Student: The target is a DUF5666 domain-containing protein from Alphaproteobacteria, and the site consists mostly of loops, with some helix and strand residues.

The target sequence is: MKLSTALFTSALAIGLAFGFTALPTGTAEAGEVKGKIESTKKEGRQIKIGGKTYFISGSRTNVCIKGTCDADRAELKVGMSCKGNTSGKKKGMEFKKVSCK

The starting binder is an antibody Fv: VH: DVQLQESGPGLVKPSQSLSLTCTVTGYSITSIHRWNWIRQFPGNKLEWMGYIYSSGRTYYNPSLKSRISITRDTSKNQFFLQLNSVTTEDTATYYCAILSQPFDYWGQGTLVTVSA VL: DIVLTQSPTIMSVSPGEKVTLTCSASSSVNSGQLYWYQQKPGSSPKVWIYSASNLASGVPARFSGSGSGTSYSLTISSMEAEDAASYFCLQKYDNVYTFGGGTKLELK

Here is the predicted structure of the unmutated complex.
Amino acid sequence: MKLSTALFTSALAIGLAFGFTALPTGTAEAGEVKGKIESTKKEGRQIKIGGKTYFISGSRTNVCIKGTCDADRAELKVGMSCKGNTSGKKKGMEFKKVSCK
Amino acid sequence: DVQLQESGPGLVKPSQSLSLTCTVTGYSITSIHRWNWIRQFPGNKLEWMGYIYSSGRTYYNPSLKSRISITRDTSKNQFFLQLNSVTTEDTATYYCAILSQPFDYWGQGTLVTVSA
Amino acid sequence: DIVLTQSPTIMSVSPGEKVTLTCSASSSVNSGQLYWYQQKPGSSPKVWIYSASNLASGVPARFSGSGSGTSYSLTISSMEAEDAASYFCLQKYDNVYTFGGGTKLELK
């Protein structure tokens, strides 16, 4: 279940300095990414989708290719159709999981 | 019903090259991710040597990188180990194996002794 | 260049006793890529625990795995004769595998 945690909750914060404001929990929410690989760099450590460069970590990112996970990021190729979720790392530009075919 | 079988010379002289073949049956080496060579020394310590990925890309233990080569012949469904410039410290039982889950398949191992 | 250290190198345990085997990493490793292998004399190693805590098929329920970061354990709640074997931890980081040095578990 992936719900956008944009919020219906006007919950709140642990802000200092300010009055009460509802904020989403989790500032490093995964972003949904979908598109074709336009370019790759550094043997799959970076891929470009939709004009934006995303990062793929050898230790943190689960790469799936044609339905098989724990795949080698160096096997990501230009033209593959991908979808995935980013983490909060690298300013939200690192994949937590990316699946391409 | 995947089976892996190591073959090759059991005795190699120092400074020469060690060459082994892994023959794979029951699955294509282009289908499963990683096809490994692992060795076990006298005294039971294990060392991962390297693998060839299903695409043909290779990855090696950094401690062996100057001496190791892993190649394959997809038409025979075989992959190969070459270790150059061997010394008596390379005496070990050599295994070919799949370490990817859920697949856990190892050959029976072959002893290679490096001795003058 | 992650080093996995297993202590002790040899452990002798009486039937029925609790066993804890440890695997310490020189830097943090991904628990999802942390494995334990069992090997009996004359046989090839077999995966016993994967992703730090999941038992491989056919592994008795008396086994468990735990840990994160740099510290991992394999536990046997009650030692059985058939558990006498060598146990190795293994990790993968960025396409490179590293084995621990192993612990030989003997029945006293």

How do they meet?

Tutor: Every structure and binding effect here, however believable, is computed rather than measured. Numbering runs sequentially along each chain. Heavy Arg34, light Gln33 and light Lys92 engage target Asp70, while heavy CDR2 faces target Glu43, Asp72 and Glu75. Each design edits the template, the best so far.

Student: What comes of light Gln33 to Arg with light Asn95 to Asp?

Tutor: Predicted binding is about unchanged, so the start remains the template. Light Arg33 replaces a hydrogen bond to target Asp70 with a salt bridge and hydrogen-bonds to the backbone of target Gly58, Ser59 and Thr61. Light Asp95 loses a faint contact with target Asp72. Placing an acid near an acid may offset a gain.

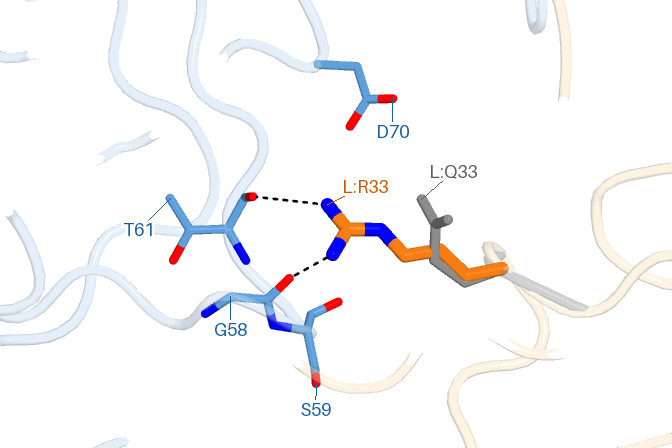
Light Gln33 to Arg near target Gly58, Ser59, Thr61 and Asp70, with the old binder overlaid on the new pose (old side chain gray, new orange, target blue). Here and below, any dashes link polar atoms that lie close in one sampled model; only those that persist from model to model count as bonds in the text.

Student: And heavy Arg57 to Thr with heavy Tyr59 to His?

Tutor: That design ranks far lower. In the template, heavy Arg57 forms salt bridges with target Glu43 and Glu75, and heavy Tyr59 hydrogen-bonds to target Asp72. The new binder cannot be placed reliably, so blaming the loss of those bonds is an inference.

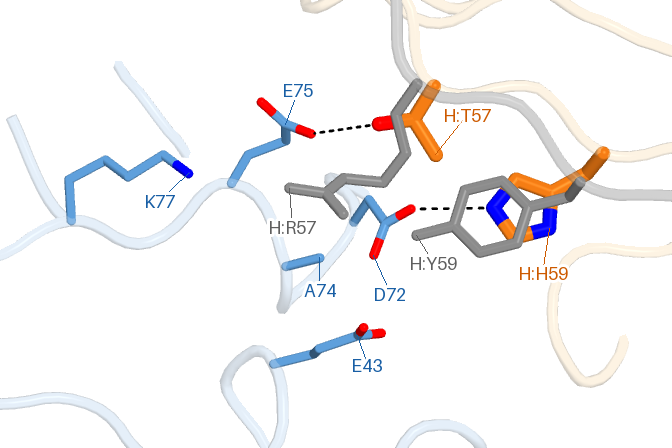
Heavy Arg57 to Thr and Tyr59 to His, with target Glu43, Asp72 and Glu75.

Student: What about heavy Ser100 to Gln with light Gln33 to Arg?

Tutor: The predicted effect is positive, and both edits enter the template. Heavy Ser100 has no stable contact, whereas the longer Gln hydrogen-bonds to the backbone of target Cys69. Light Arg33 again links target Asp70 with the nearby loop backbone, a job suited to its broad, charged tip. Neither edit is tested alone.

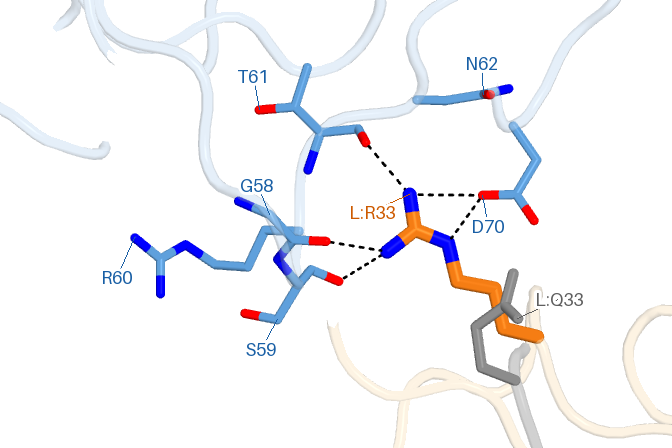
Light Gln33 to Arg, with target Gly58 through Asn62 and Asp70.

Student: How does heavy His33 to Tyr with light Arg33 to Ser fare?

Tutor: The modelled interaction gets much weaker. Heavy Tyr33 lies more fully against target Thr68, but light Ser33 offers only a hydrogen bond to target Asp70, probably too little to replace arginine's network. The binder also shifts, and heavy Tyr53 and Ser55 lose their hydrogen bonds.

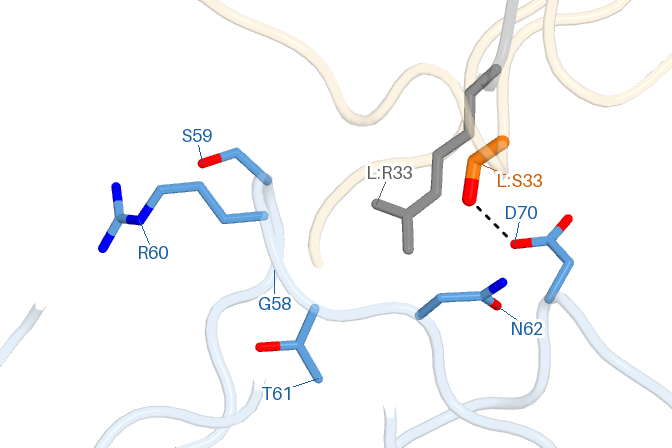
Light Arg33 to Ser, with target Gly58 through Asn62 and Asp70.

Student: Suppose we change heavy Ile32 to Val and heavy Tyr59 to His?

Tutor: That is a poorer predicted binder. Heavy Ile32 rests against target Ile65 and Thr68, and the shorter Val keeps only Thr68. Heavy His59 just grazes target Asp72, without tyrosine's hydrogen bond. Lost reach at either position could explain it.

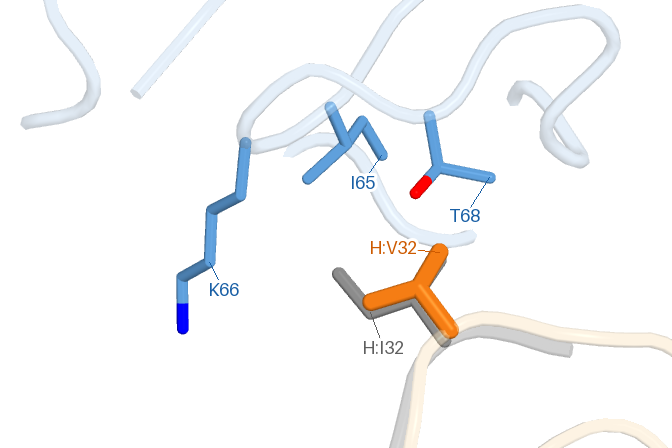
Heavy Ile32 to Val, with target Ile65, Lys66 and Thr68.

Student: What happens with heavy Arg34 to Lys and light Asn30 to Val?

Tutor: The predicted effect is strongly negative. Heavy Lys34 keeps the hydrogen bond to the backbone of target Asp70. Light Val30 cannot make asparagine's bond to the backbone of target Ser59 and leans on target Arg60 instead. With new contacts appearing elsewhere, the size of the drop is not well explained.

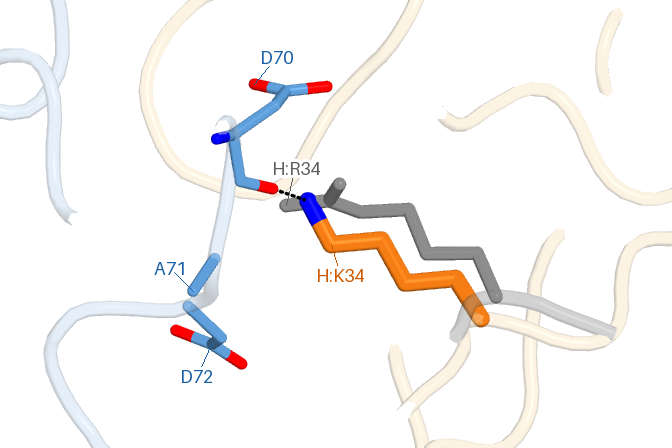
Heavy Arg34 to Lys, with target Asp70, Ala71 and Asp72.

Student: And heavy Tyr59 to His with light Tyr93 to Ser?

Tutor: It ranks lower. The smaller side chains only brush their partners, target Asp72 and Ser59 respectively, and heavy Tyr53 loses its backbone hydrogen bond. Heavy Arg34 and Tyr51 pick up target Asp72, apparently without making up the difference.

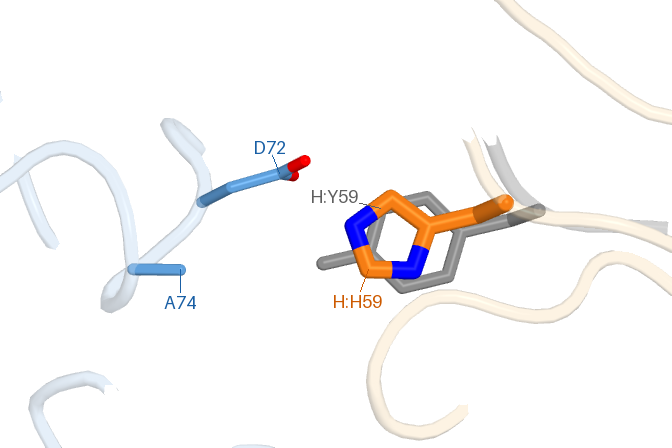
Heavy Tyr59 to His, with target Asp72 and Ala74.

Student: What of heavy Ser55 to Tyr with light Arg33 to Gln?

Tutor: The pair is predicted to weaken binding greatly. Heavy Tyr55 trades a hydrogen bond to target Glu75 for packing, and heavy Arg57 switches its salt bridge from that acid to target Asp72. Light Gln33 hydrogen-bonds to target Asp70 but gives up the charge and the loop contacts. Both edits may contribute.

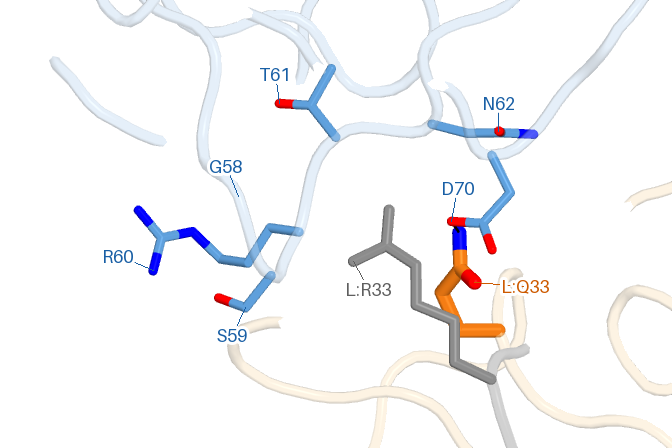
Light Arg33 to Gln, with target Gly58 through Asn62 and Asp70.

Student: How about heavy Tyr59 to Phe with light Tyr35 to Gly?

Tutor: The modelled interaction gets weaker. Without the hydroxyl, heavy Phe59 has no lasting contact with target Asp72, suggesting that a ring alone is insufficient. Light Gly35 loses only a marginal contact with target Asp70, though removing a whole ring might also unsettle its neighbours.

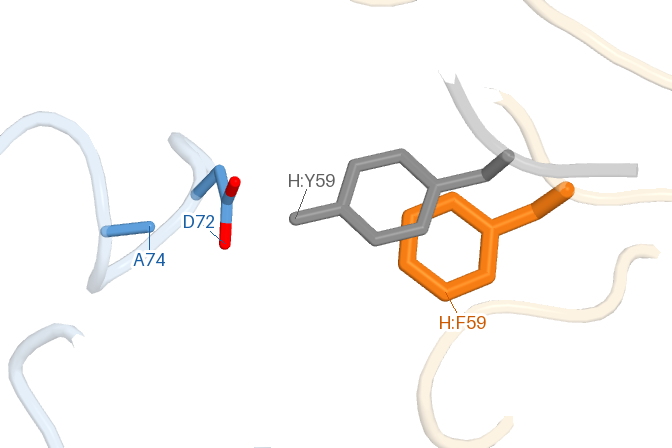
Heavy Tyr59 to Phe, with target Asp72 and Ala74.

Student: And heavy Arg57 to Ser with heavy Tyr59 to Thr?

Tutor: This is a far poorer predicted binder. Neither new residue holds onto the target, so their predecessors' bonds to target Glu43, Glu75 and Asp72 disappear. These small polar side chains seem too short to reach the acids.

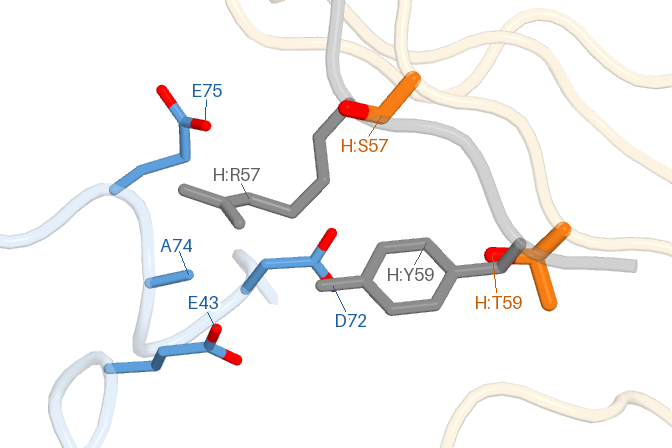
Heavy Arg57 to Ser and Tyr59 to Thr, with target Glu43, Asp72 and Glu75.

Student: What do heavy Ile32 to Asn and heavy Tyr53 to Phe do?

Tutor: They are predicted to weaken binding sharply. Polar heavy Asn32 scarcely meets target Ile65 and Thr68, where isoleucine packs. Heavy Phe53 still lies against target Asp72 and Glu75 but lacks the hydroxyl that bonds to the Asp72 backbone. Either loss could matter.

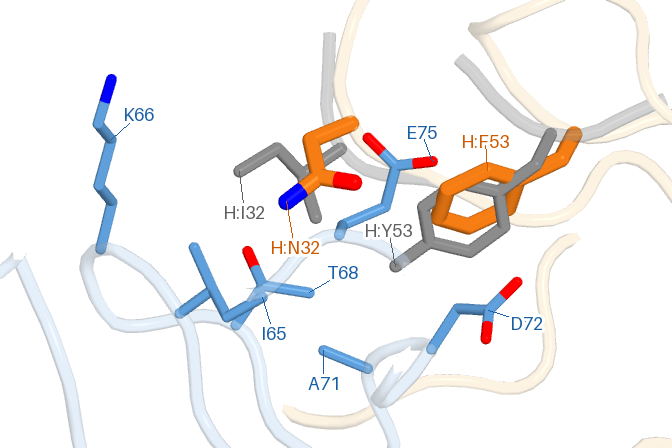
Heavy Ile32 to Asn and Tyr53 to Phe, with target Ile65, Thr68, Asp72 and Glu75.

Student: What about heavy Arg57 to Ser with light Arg33 to Tyr?

Tutor: The design ranks much lower. No dependable pose emerges, so its contacts are unknown. A likely cause is the removal of positive charges facing target Glu43, Glu75 and Asp70.

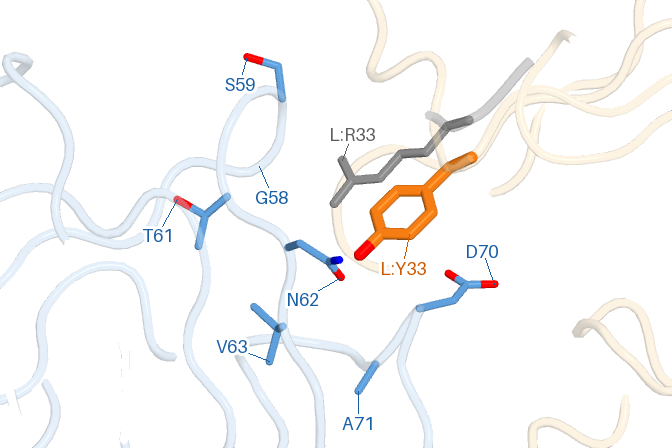
Light Arg33 to Tyr, with target Gly58, Ser59, Thr61 and Asp70.

Student: And light Arg33 to Leu with light Lys92 to Arg?

Tutor: The predicted effect is large and negative. Light Leu33 sits against target Asn62 and Asp70 without arginine's polar bonds. Light Arg92 keeps its salt bridge to target Asp70 and reaches the backbone of target Gly58, but seemingly cannot compensate. Heavy Arg57 also loses its bridge to target Glu75, and heavy Tyr59 its hold on target Asp72.

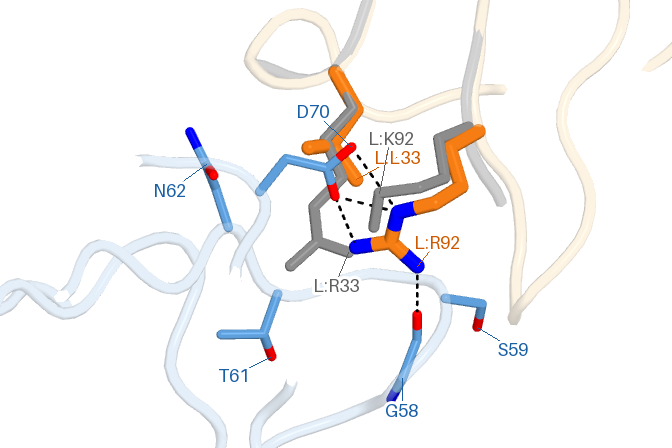
Light Arg33 to Leu and Lys92 to Arg near target Gly58, Asn62 and Asp70, with the old binder overlaid on the new pose.

Student: How does heavy Tyr59 to Arg with light Asn95 to Val fare?

Tutor: The modelled interaction gets stronger, and this becomes the template. Where tyrosine hydrogen-bonds to target Asp72, heavy Arg59 forms salt bridges with both Asp72 and target Glu43. Heavy Arg57 releases Glu43 and bonds to the backbone of target Ala74. Light Val95, like Asn, only skims target Asp72. The contacts point to better charge pairing, though the edits are not separated.

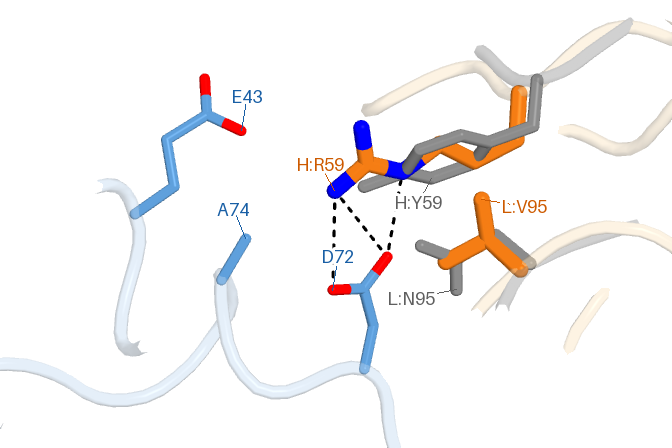
Heavy Tyr59 to Arg and light Asn95 to Val, with target Glu43, Asp72 and Ala74.

Student: What follows from heavy Tyr53 to Met with light Asp94 to Thr?

Tutor: It ranks far below the new template. Heavy Met53 still touches target Asp72 but loses the backbone hydrogen bond and the packing against target Glu75. Light Thr94 exchanges contact with target Gly58 for a glancing one with Ser59. The binder moves and heavy Ser55 and Arg57 lose hydrogen bonds, so the tyrosine may help seat this loop.

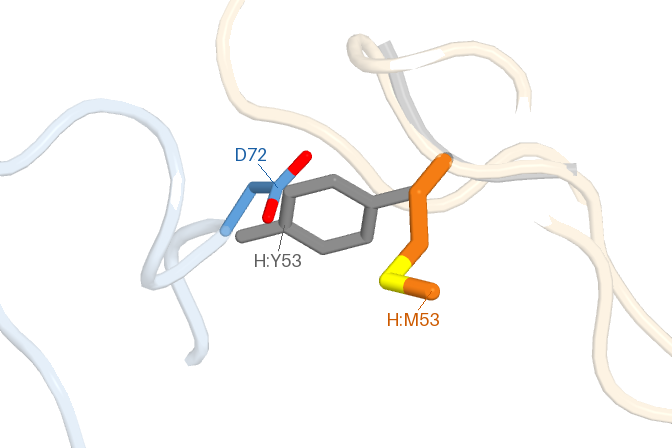
Heavy Tyr53 to Met near target Asp72, with the old binder overlaid on the new pose.

Student: And light Asn30 to Gln with light Asp94 to Arg?

Tutor: That is a much poorer predicted binder. The longer light Gln30 loses the hydrogen bond to the backbone of target Ser59. Light Arg94 keeps contact with target Gly58 and adds Ser59, but its charge may be unwelcome near target Arg73, which pairs with light Asp94 in the starting design.

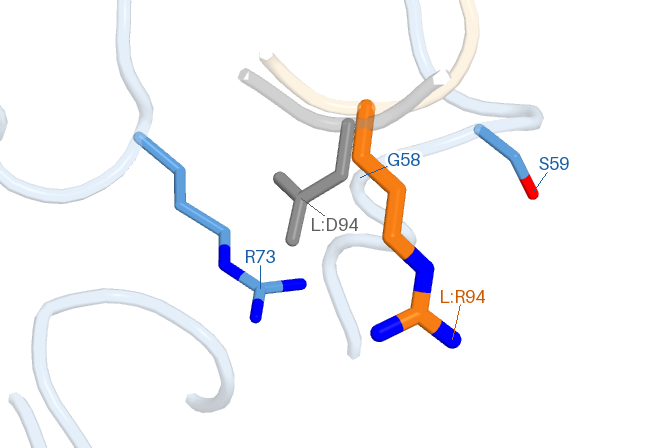
Light Asp94 to Arg, with target Gly58, Ser59 and Arg73.

Student: Which design is best overall?

Tutor: The one combining heavy Tyr59 to Arg, heavy Ser100 to Gln, light Gln33 to Arg and light Asn95 to Val. It ranks far higher than the start, and its interface is confidently predicted.

Its sequence is: VH: DVQLQESGPGLVKPSQSLSLTCTVTGYSITSIHRWNWIRQFPGNKLEWMGYIYSSGRTRYNPSLKSRISITRDTSKNQFFLQLNSVTTEDTATYYCAILQQPFDYWGQGTLVTVSA VL: DIVLTQSPTIMSVSPGEKVTLTCSASSSVNSGRLYWYQQKPGSSPKVWIYSASNLASGVPARFSGSGSGTSYSLTISSMEAEDAASYFCLQKYDVVYTFGGGTKLELK

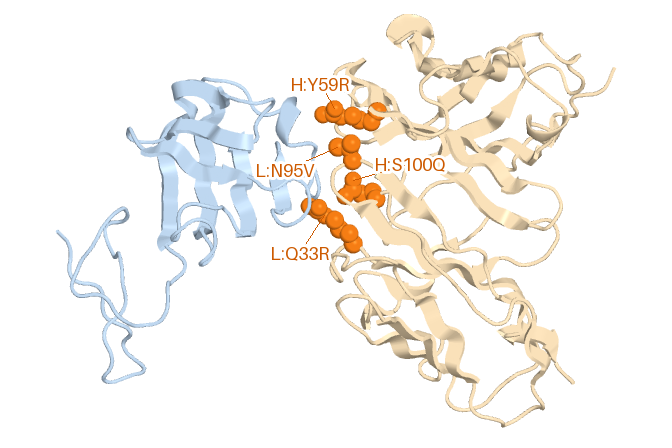
The whole final complex, with the target pale blue, the binder pale orange and side chains that differ from the start as orange spheres.

Student: So what does this target want from a binder?

Tutor: The predictions favor long, positive side chains facing its acids, plus hydrogen bonds to its backbone, although paired edits leave each position's role an inference. Heavy Arg57 and Arg59 cover target Glu75, Glu43 and Asp72, helped by heavy Ser55, while light Arg33 and Lys92 pair with target Asp70. Backbone bonds come from heavy Arg34, Tyr53 and Gln100 and from light Asn30 and Arg33. Heavy Ile32 supplies hydrophobic packing against target Ile65 and Thr68.

The predictions disfavor designs that put uncharged residues at light 33, shorten heavy 32, 57 or 59, remove the hydroxyl at heavy 53, or replace light Asn30 or Asp94. Even conservative swaps deserve caution, since reach and hydrogen-bond geometry appear to matter alongside charge.